Tuning a minibinder against a plasmid stabilization protein

The starting design is a helical minibinder of 93 residues, modeled against a plasmid stabilization system protein from Methanomicrobiales. Its first helix lies across the target's strands, with the second and third helices reaching the target on either side. Every structure here is a computed model, and every binding outcome is a prediction drawn from those models, not a measurement.

Target sequence: MYTVQLTRRAEKDLLDLPKKDARRIRAALNELAAEQNPQSCVKKLKGHEQVPLFSLGIGTYRAILTIENGIFVIFVITIDHRGPVYRNV

Starting binder sequence: GIPVAKEVDLYLEIMLNKMAYAGLYSRESLLKVYEKFMDKVEKMSLKKQKKILKEFEKFFRRITKGFKEFKKTGSKKLLKKESKKFLKYLEKQ

Co-folded model of the target and the binder:
Amino acid sequence: MYTVQLTRRAEKDLLDLPKKDARRIRAALNELAAEQNPQSCVKKLKGHEQVPLFSLGIGTYRAILTIENGIFVIFVITIDHRGPVYRNV
Amino acid sequence: GIPVAKEVDLYLEIMLNKMAYAGLYSRESLLKVYEKFMDKVEKMSLKKQKKILKEFEKFFRRITKGFKEFKKTGSKKLLKKESKKFLKYLEKQ
Repeated sequence: MYTVQLTRRAEKDLLDLPKKDARRIRAALNELAAEQNPQSCVKKLKGHEQVPLFSLGIGTYRAILTIENGIFVIFVITIDHRGPVYRNV
Repeated sequence: GIPVAKEVDLYLEIMLNKMAYAGLYSRESLLKVYEKFMDKVEKMSLKKQKKILKEFEKFFRRITKGFKEFKKTGSKKLLKKESKKFLKYLEKQ
């Protein structure tokens, strides 16, 4: 079983959200941490190889995170809104 | 894309948590180190933050190697050595 640890920036992101949305996001992160293989429940993002990044969708939000299997911690880097997407700007 | 300061935050948290897991330092003392350094990062220019990030990537490789050795053999020698270097680097910034 994993623990969820939000970075300082991710905690600030969550505090800026409506309380109902913040509770929904925390619940989703806790459900992810309870999975036997949390990595199978998230979408891998393209990035540099030292720290693989993943995305978890929660309604209109997404959490960007990494999973450190060696210490059983899911680090949440940021939580943002899935507003209009800017792929090539 | 992930802001540079958030990447610095992530690397710092992972490295400090590996030190705590291995029992090298108390979680309380590492939390103080974390808070103090991130307060500094938030005041740094983007250019300085990018320089910090590149150094963190180097430390991350060495600390990760020391952590893997600790998990495989129980020896803390390499992890402790690299962790001390990293903490001294943080103090100097």

On binder helix 1, L10 and I14 rest on a largely hydrophobic patch that includes target V51, T66, F75 and I77. Helix 2 presents E35, D39 and E42 to target R8, while helix 3 runs past the target loops carrying Q50, V51, G70 and I71. Each round applies its substitutions to the running best and is judged against it.

1. What happens with R27V, on binder helix 2? Result: The variant ranks worse, and the starting design remains the running best. Binder R27 has no stable contact with the target, yet with valine there the complex cannot be modeled with confidence. The contacts do not explain the decline.

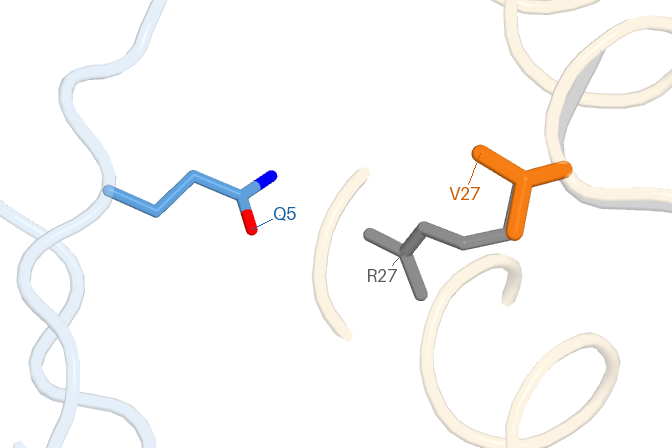
R27V overlaid on the earlier design's pose, with the old side chain in gray, the new one in orange and target Q5 in blue. Here and below, any dashes link polar atoms that lie close in one sampled model; the text counts only contacts that most of the models share.

2. How does the binder fare with I14R on helix 1 and E42Q on helix 2? Result: The pair is predicted to be damaging and is dropped. Binder I14 sits against target V51, E68 and F75, and binder E42 forms a salt bridge with target R8. The variant has no reliable placement. Putting a charge into a greasy patch could be costly, as could removing a partner for R8, but the effects cannot be separated.

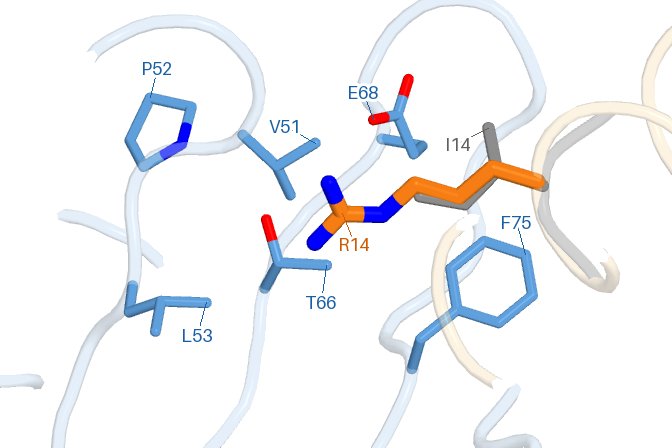
I14R overlaid on the earlier design's pose, among target V51, P52, L53, T66, E68 and F75.

3. What about I14P on helix 1 together with E57S on helix 3? Result: Predicted binding is weaker, so neither is kept. Binder I14 lies in the middle of the interface, whereas E57 only grazes target Q50. How the variant sits is uncertain. Proline lacks the backbone hydrogen bond donor that a helix relies on, which makes it a plausible culprit, though it is not tested alone.

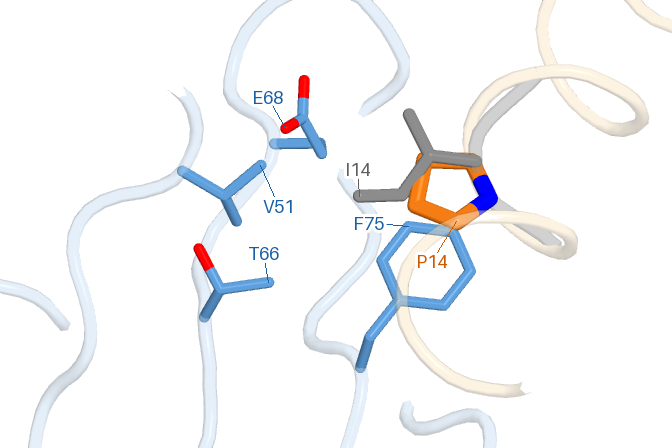
I14P overlaid on the earlier design's pose, with target V51, T66, E68 and F75.

4. What does E57K do on helix 3? Result: It ranks far better and becomes the running best. Where glutamate only brushed target Q50, lysine forms a salt bridge with target E49, and a backbone hydrogen bond links the position to Q50. Reversing the charge beside an acidic target residue probably accounts for much of the gain. Elsewhere, binder K6 no longer holds its positive charge close to that of target R9.

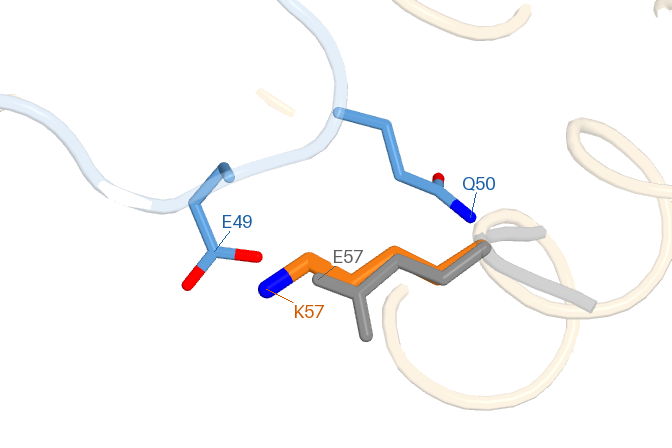
E57K beside target E49 and Q50.

5. How does D39I, on helix 2, compare? Result: This substitution is expected to hurt and is set aside. Binder D39 forms a salt bridge with target R8, whereas isoleucine makes only glancing contact. A hydrocarbon side chain offers the arginine neither an opposite charge nor a hydrogen bond, which is the likely cost.

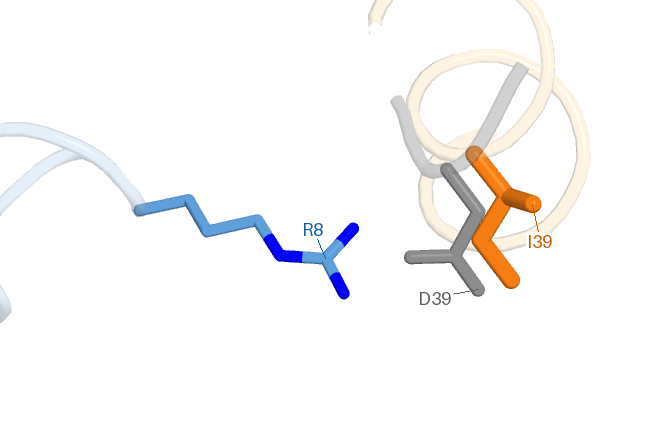
D39I next to target R8.

6. What follows from I14L on helix 1? Result: The design ranks far worse, and isoleucine stays. Binder I14 nestles against target V51, E68 and F75, but the leucine variant gives no trustworthy model from which to read new contacts. The two side chains are the same size and branch at different points, suggesting that shape matters here as well as hydrophobicity.

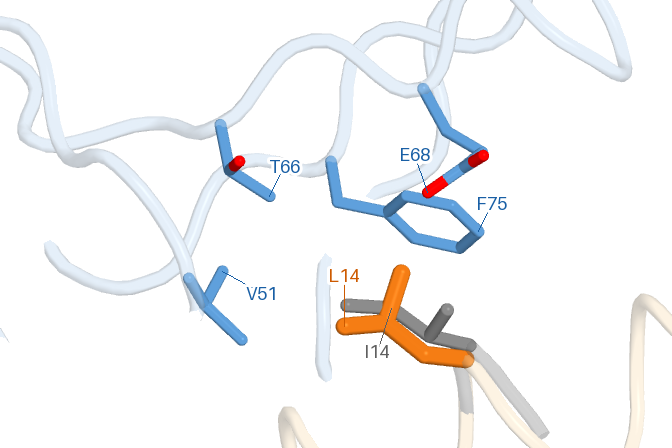
I14L with target V51, T66, E68 and F75.

7. What is the effect of K18Y, one turn farther along helix 1? Result: Predicted binding weakens, leaving the running best unchanged. Both side chains lean on target I71, but lysine's salt bridge with target E68 becomes a hydrogen bond from tyrosine. A neutral donor appears to be an incomplete replacement for a positive charge.

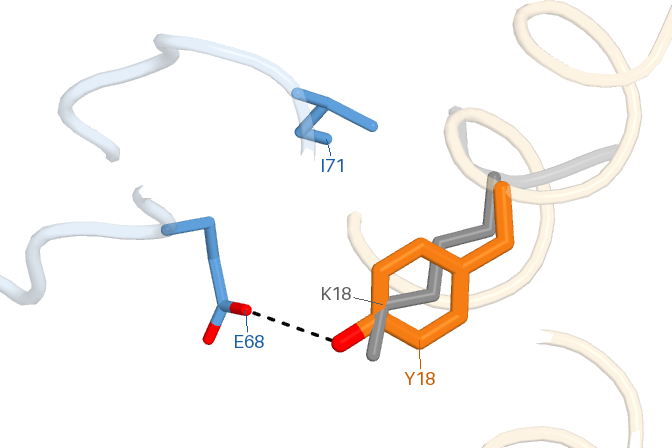
K18Y alongside target E68 and I71.

8. Where does Y34R, on helix 2, leave the design? Result: It is predicted to be tolerated, ranking about the same, and is not adopted in this round. Tyrosine lies against target R8 and hydrogen bonds to its backbone. Arginine keeps the packing but exchanges that bond for a salt bridge with target E11, while binder D9 gains contact with target R8 and R9. The gains and the loss may roughly cancel.

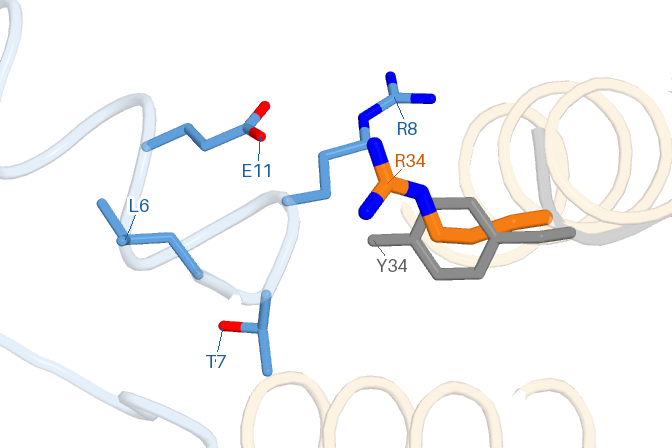
Y34R near target L6, T7, R8 and E11.

9. What comes of Y21H on helix 1? Result: The variant ranks worse and is discarded. Histidine rests on target I71, as tyrosine does, but binder I2 loses its contact with target I77. The smaller, more polar ring may cover I71 less well, although the local contacts show no clear cause.

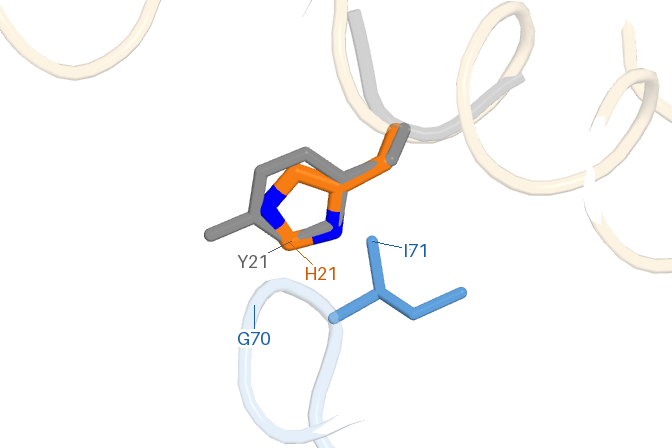
Y21H beside target G70 and I71.

10. How does the design respond to E13M, in the middle of helix 1? Result: Predicted binding is far stronger, and E13M joins E57K in the running best. Glutamate hydrogen bonds to target Q5 and touches target T7 and F75. Methionine keeps the T7 and F75 contacts and also reaches target L6, while binder N17 takes up a hydrogen bond to Q5. A flexible, nonpolar side chain probably suits this surface because it can pack without burying a charge.

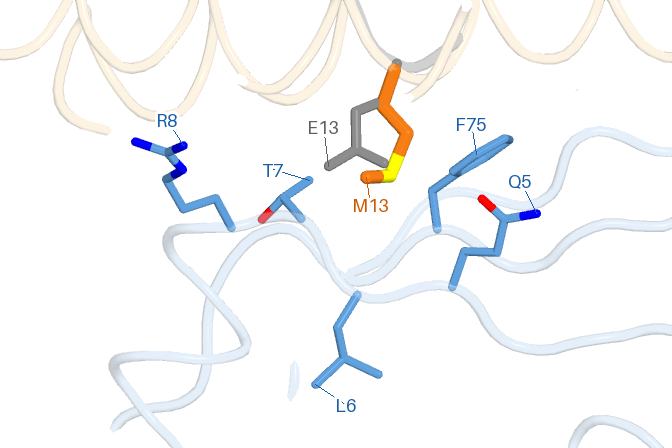
E13M with target Q5, L6, T7, R8 and F75.

11. What do Y11S on helix 1 and E35N on helix 2 do together? Result: The ranking is essentially unchanged, and neither is carried forward. Serine gives up tyrosine's contacts with target Q50 and V51. Asparagine replaces the salt bridge to target R8 with a hydrogen bond and preserves the backbone bond. Binder M13 gains contact with target Q5, while binder I2, A5 and K6 lose interactions with target I77, R9 and D13, respectively. The contacts alone do not explain why these losses cost so little.

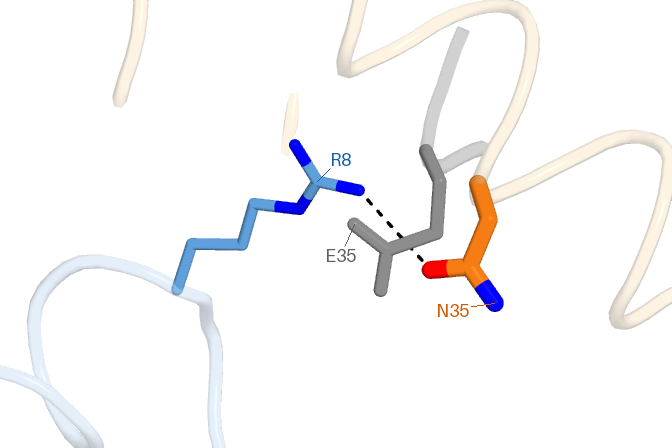
E35N next to target R8.

12. How do L10Y on helix 1 and R61I on helix 3 perform? Result: Together they are predicted to be severely damaging, so the running best stands. Binder L10 fits against target T7, T66, F75 and I77; tyrosine retains only I77 and adds target V51. Position 61 skims target Q50 either way. Binder I2 and K6 also come away from target I77, and binder A5 from target R9. The bulky tyrosine may be displacing helix 1, but the pairing leaves that unproven.

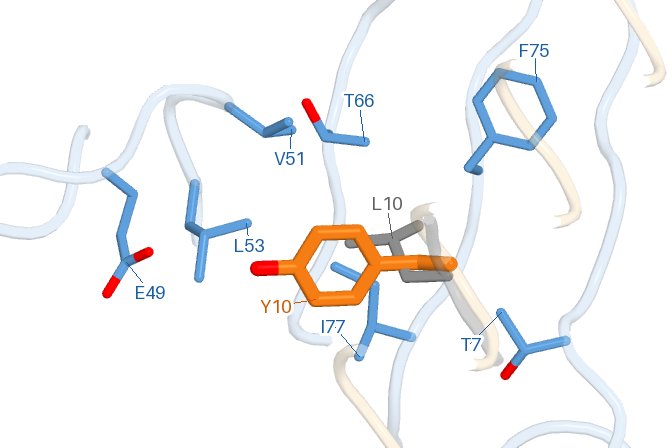
L10Y among target T7, E49, V51, L53, T66, F75 and I77.

13. What happens when K6D on helix 1 is combined with Y34R on helix 2? Result: The combination is predicted to be advantageous, and both enter the running best. Aspartate forms a salt bridge with target R9, giving up lysine's bridge to target D13 and its contacts with target I77 and T78. Binder R34 only brushes target L6, T7 and R8, without tyrosine's hydrogen bond. Binder M13 gains target Q5, while binder A5 and D9 lose contacts with target R9, and binder L10 with target T66. Since Y34R alone was neutral in round 8, the charge reversal is the likelier source of the gain, though that comparison predates E13M.

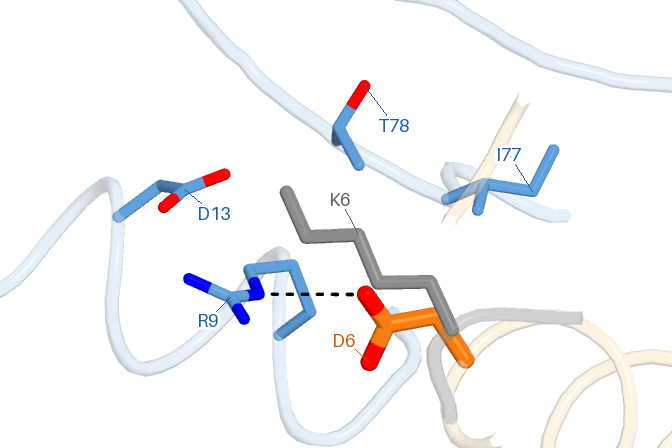
K6D with target R9, D13, I77 and T78.

14. What does D9E change on helix 1? Result: Predicted binding holds about level, and aspartate is retained. Both acids touch target T7 and hydrogen bond to the backbone of target R8, and the longer glutamate also lies against R8. Binder L10 regains target T66, and binder R34 bonds to the backbone of target L6. These additions bring no clear benefit, so either acid seems to serve.

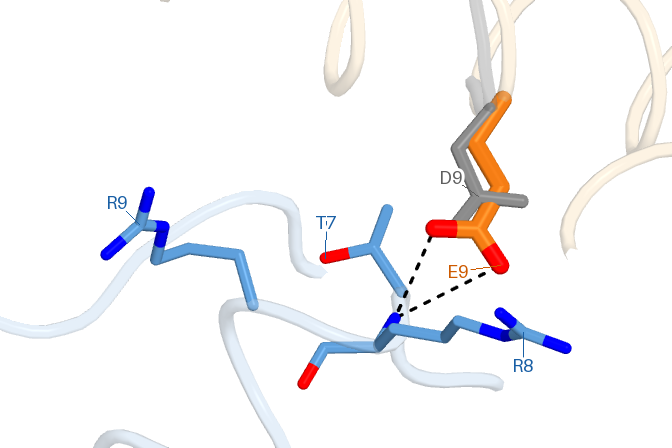
D9E near target T7, R8 and R9.

15. How does K71T, on helix 3, turn out? Result: It ranks about the same and is not taken up. Lysine donates a hydrogen bond to the backbone of target G70, while threonine makes no lasting contact with the target. A bond from a long, flexible side chain may be worth little when water can take its place.

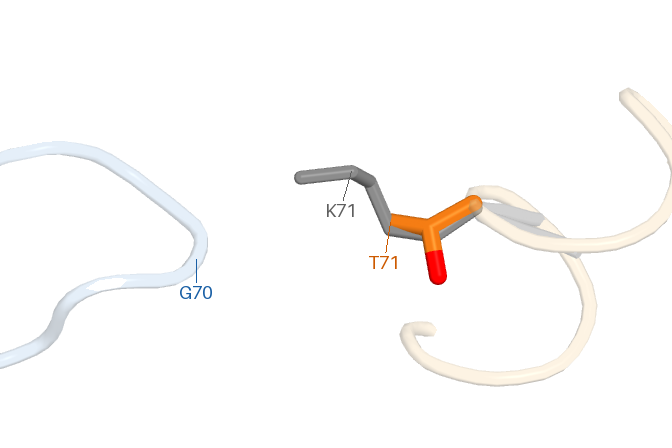
K71T beside target G70.

16. What about Y11L on helix 1 with F67L on helix 3? Result: The pair is predicted to be tolerated, with no change to the running best. Binder L11 still touches target Q50 but lacks tyrosine's hydrogen bond to it and its contact with target V51. Binder F67 covers target G70 and I71, whereas leucine scarcely reaches I71. Binder I14 also loses target V51, and the backbone bond between binder K57 and target Q50 disappears. Neither aromatic ring appears essential.

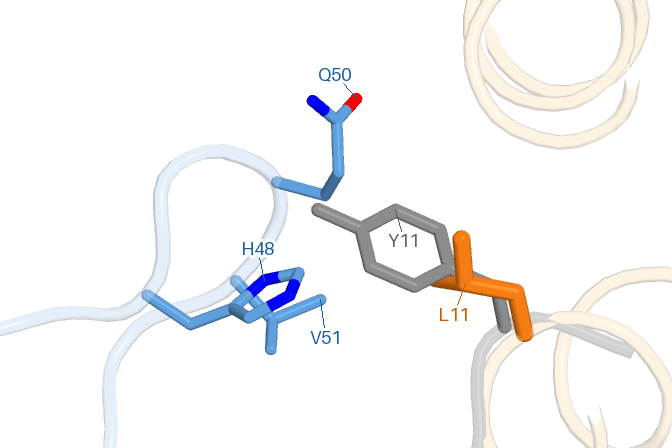
Y11L with target H48, Q50 and V51.

17. How does I14F fare on helix 1? Result: It ranks worse and is not kept. Phenylalanine preserves isoleucine's contacts with target V51 and F75 but trades target E68 for T66. Binder R34 gains a bond to the backbone of target L6, while binder Y11, K57 and F60 each lose an interaction with target Q50. The ring may shift how the binder sits, consistent with a preference for isoleucine's particular shape.

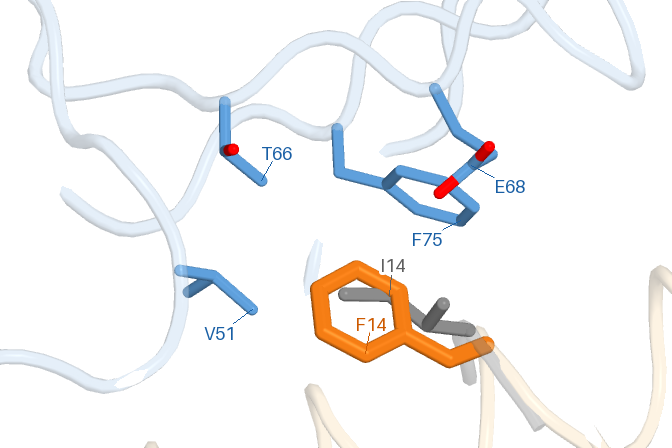
I14F among target V51, T66, E68 and F75.

The best design overall comes from round 13 and carries K6D, E13M, Y34R and E57K. It ranks far better than the start, and its interface is predicted with confidence.

Final binder sequence: GIPVADEVDLYLMIMLNKMAYAGLYSRESLLKVREKFMDKVEKMSLKKQKKILKEFKKFFRRITKGFKEFKKTGSKKLLKKESKKFLKYLEKQ

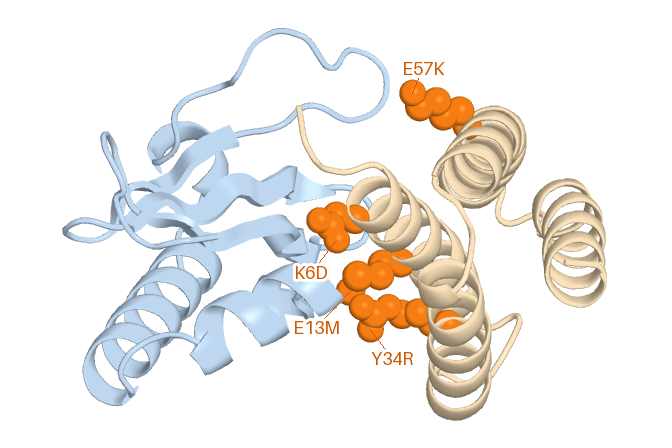
The whole final complex, with the target in pale blue, the binder in pale orange and the side chains that differ from the start as orange spheres.

So what does this target want from a binder? The predictions favor a closely fitted, nonpolar center on helix 1, with binder L10, M13 and I14 gathered around target F75. Position 14 looks especially selective, since every variant that replaces its isoleucine ranks lower. Farther along, the models prefer lysine at binder position 18, facing target E68, and tyrosine at 21, against target I71.

Around that center, the predictions favor complementary charges: an acid at binder position 39 for target R8, probably another at 6 for target R9, and lysine at 57 near target E49 and Q50. In the final model that lysine contacts Q50 without the E49 salt bridge, so its value may not rest on a single ion pair. Binder positions 9, 11, 34, 35, 67 and 71 accept the substitutions tried with little predicted effect.

The models argue against reshaping binder I14, replacing the charges of K18 or D39 with uncharged bulk, and swapping Y21 for histidine. They also disfavor L10Y combined with R61I, and R27V, even though binder R27 makes no stable contact with the target.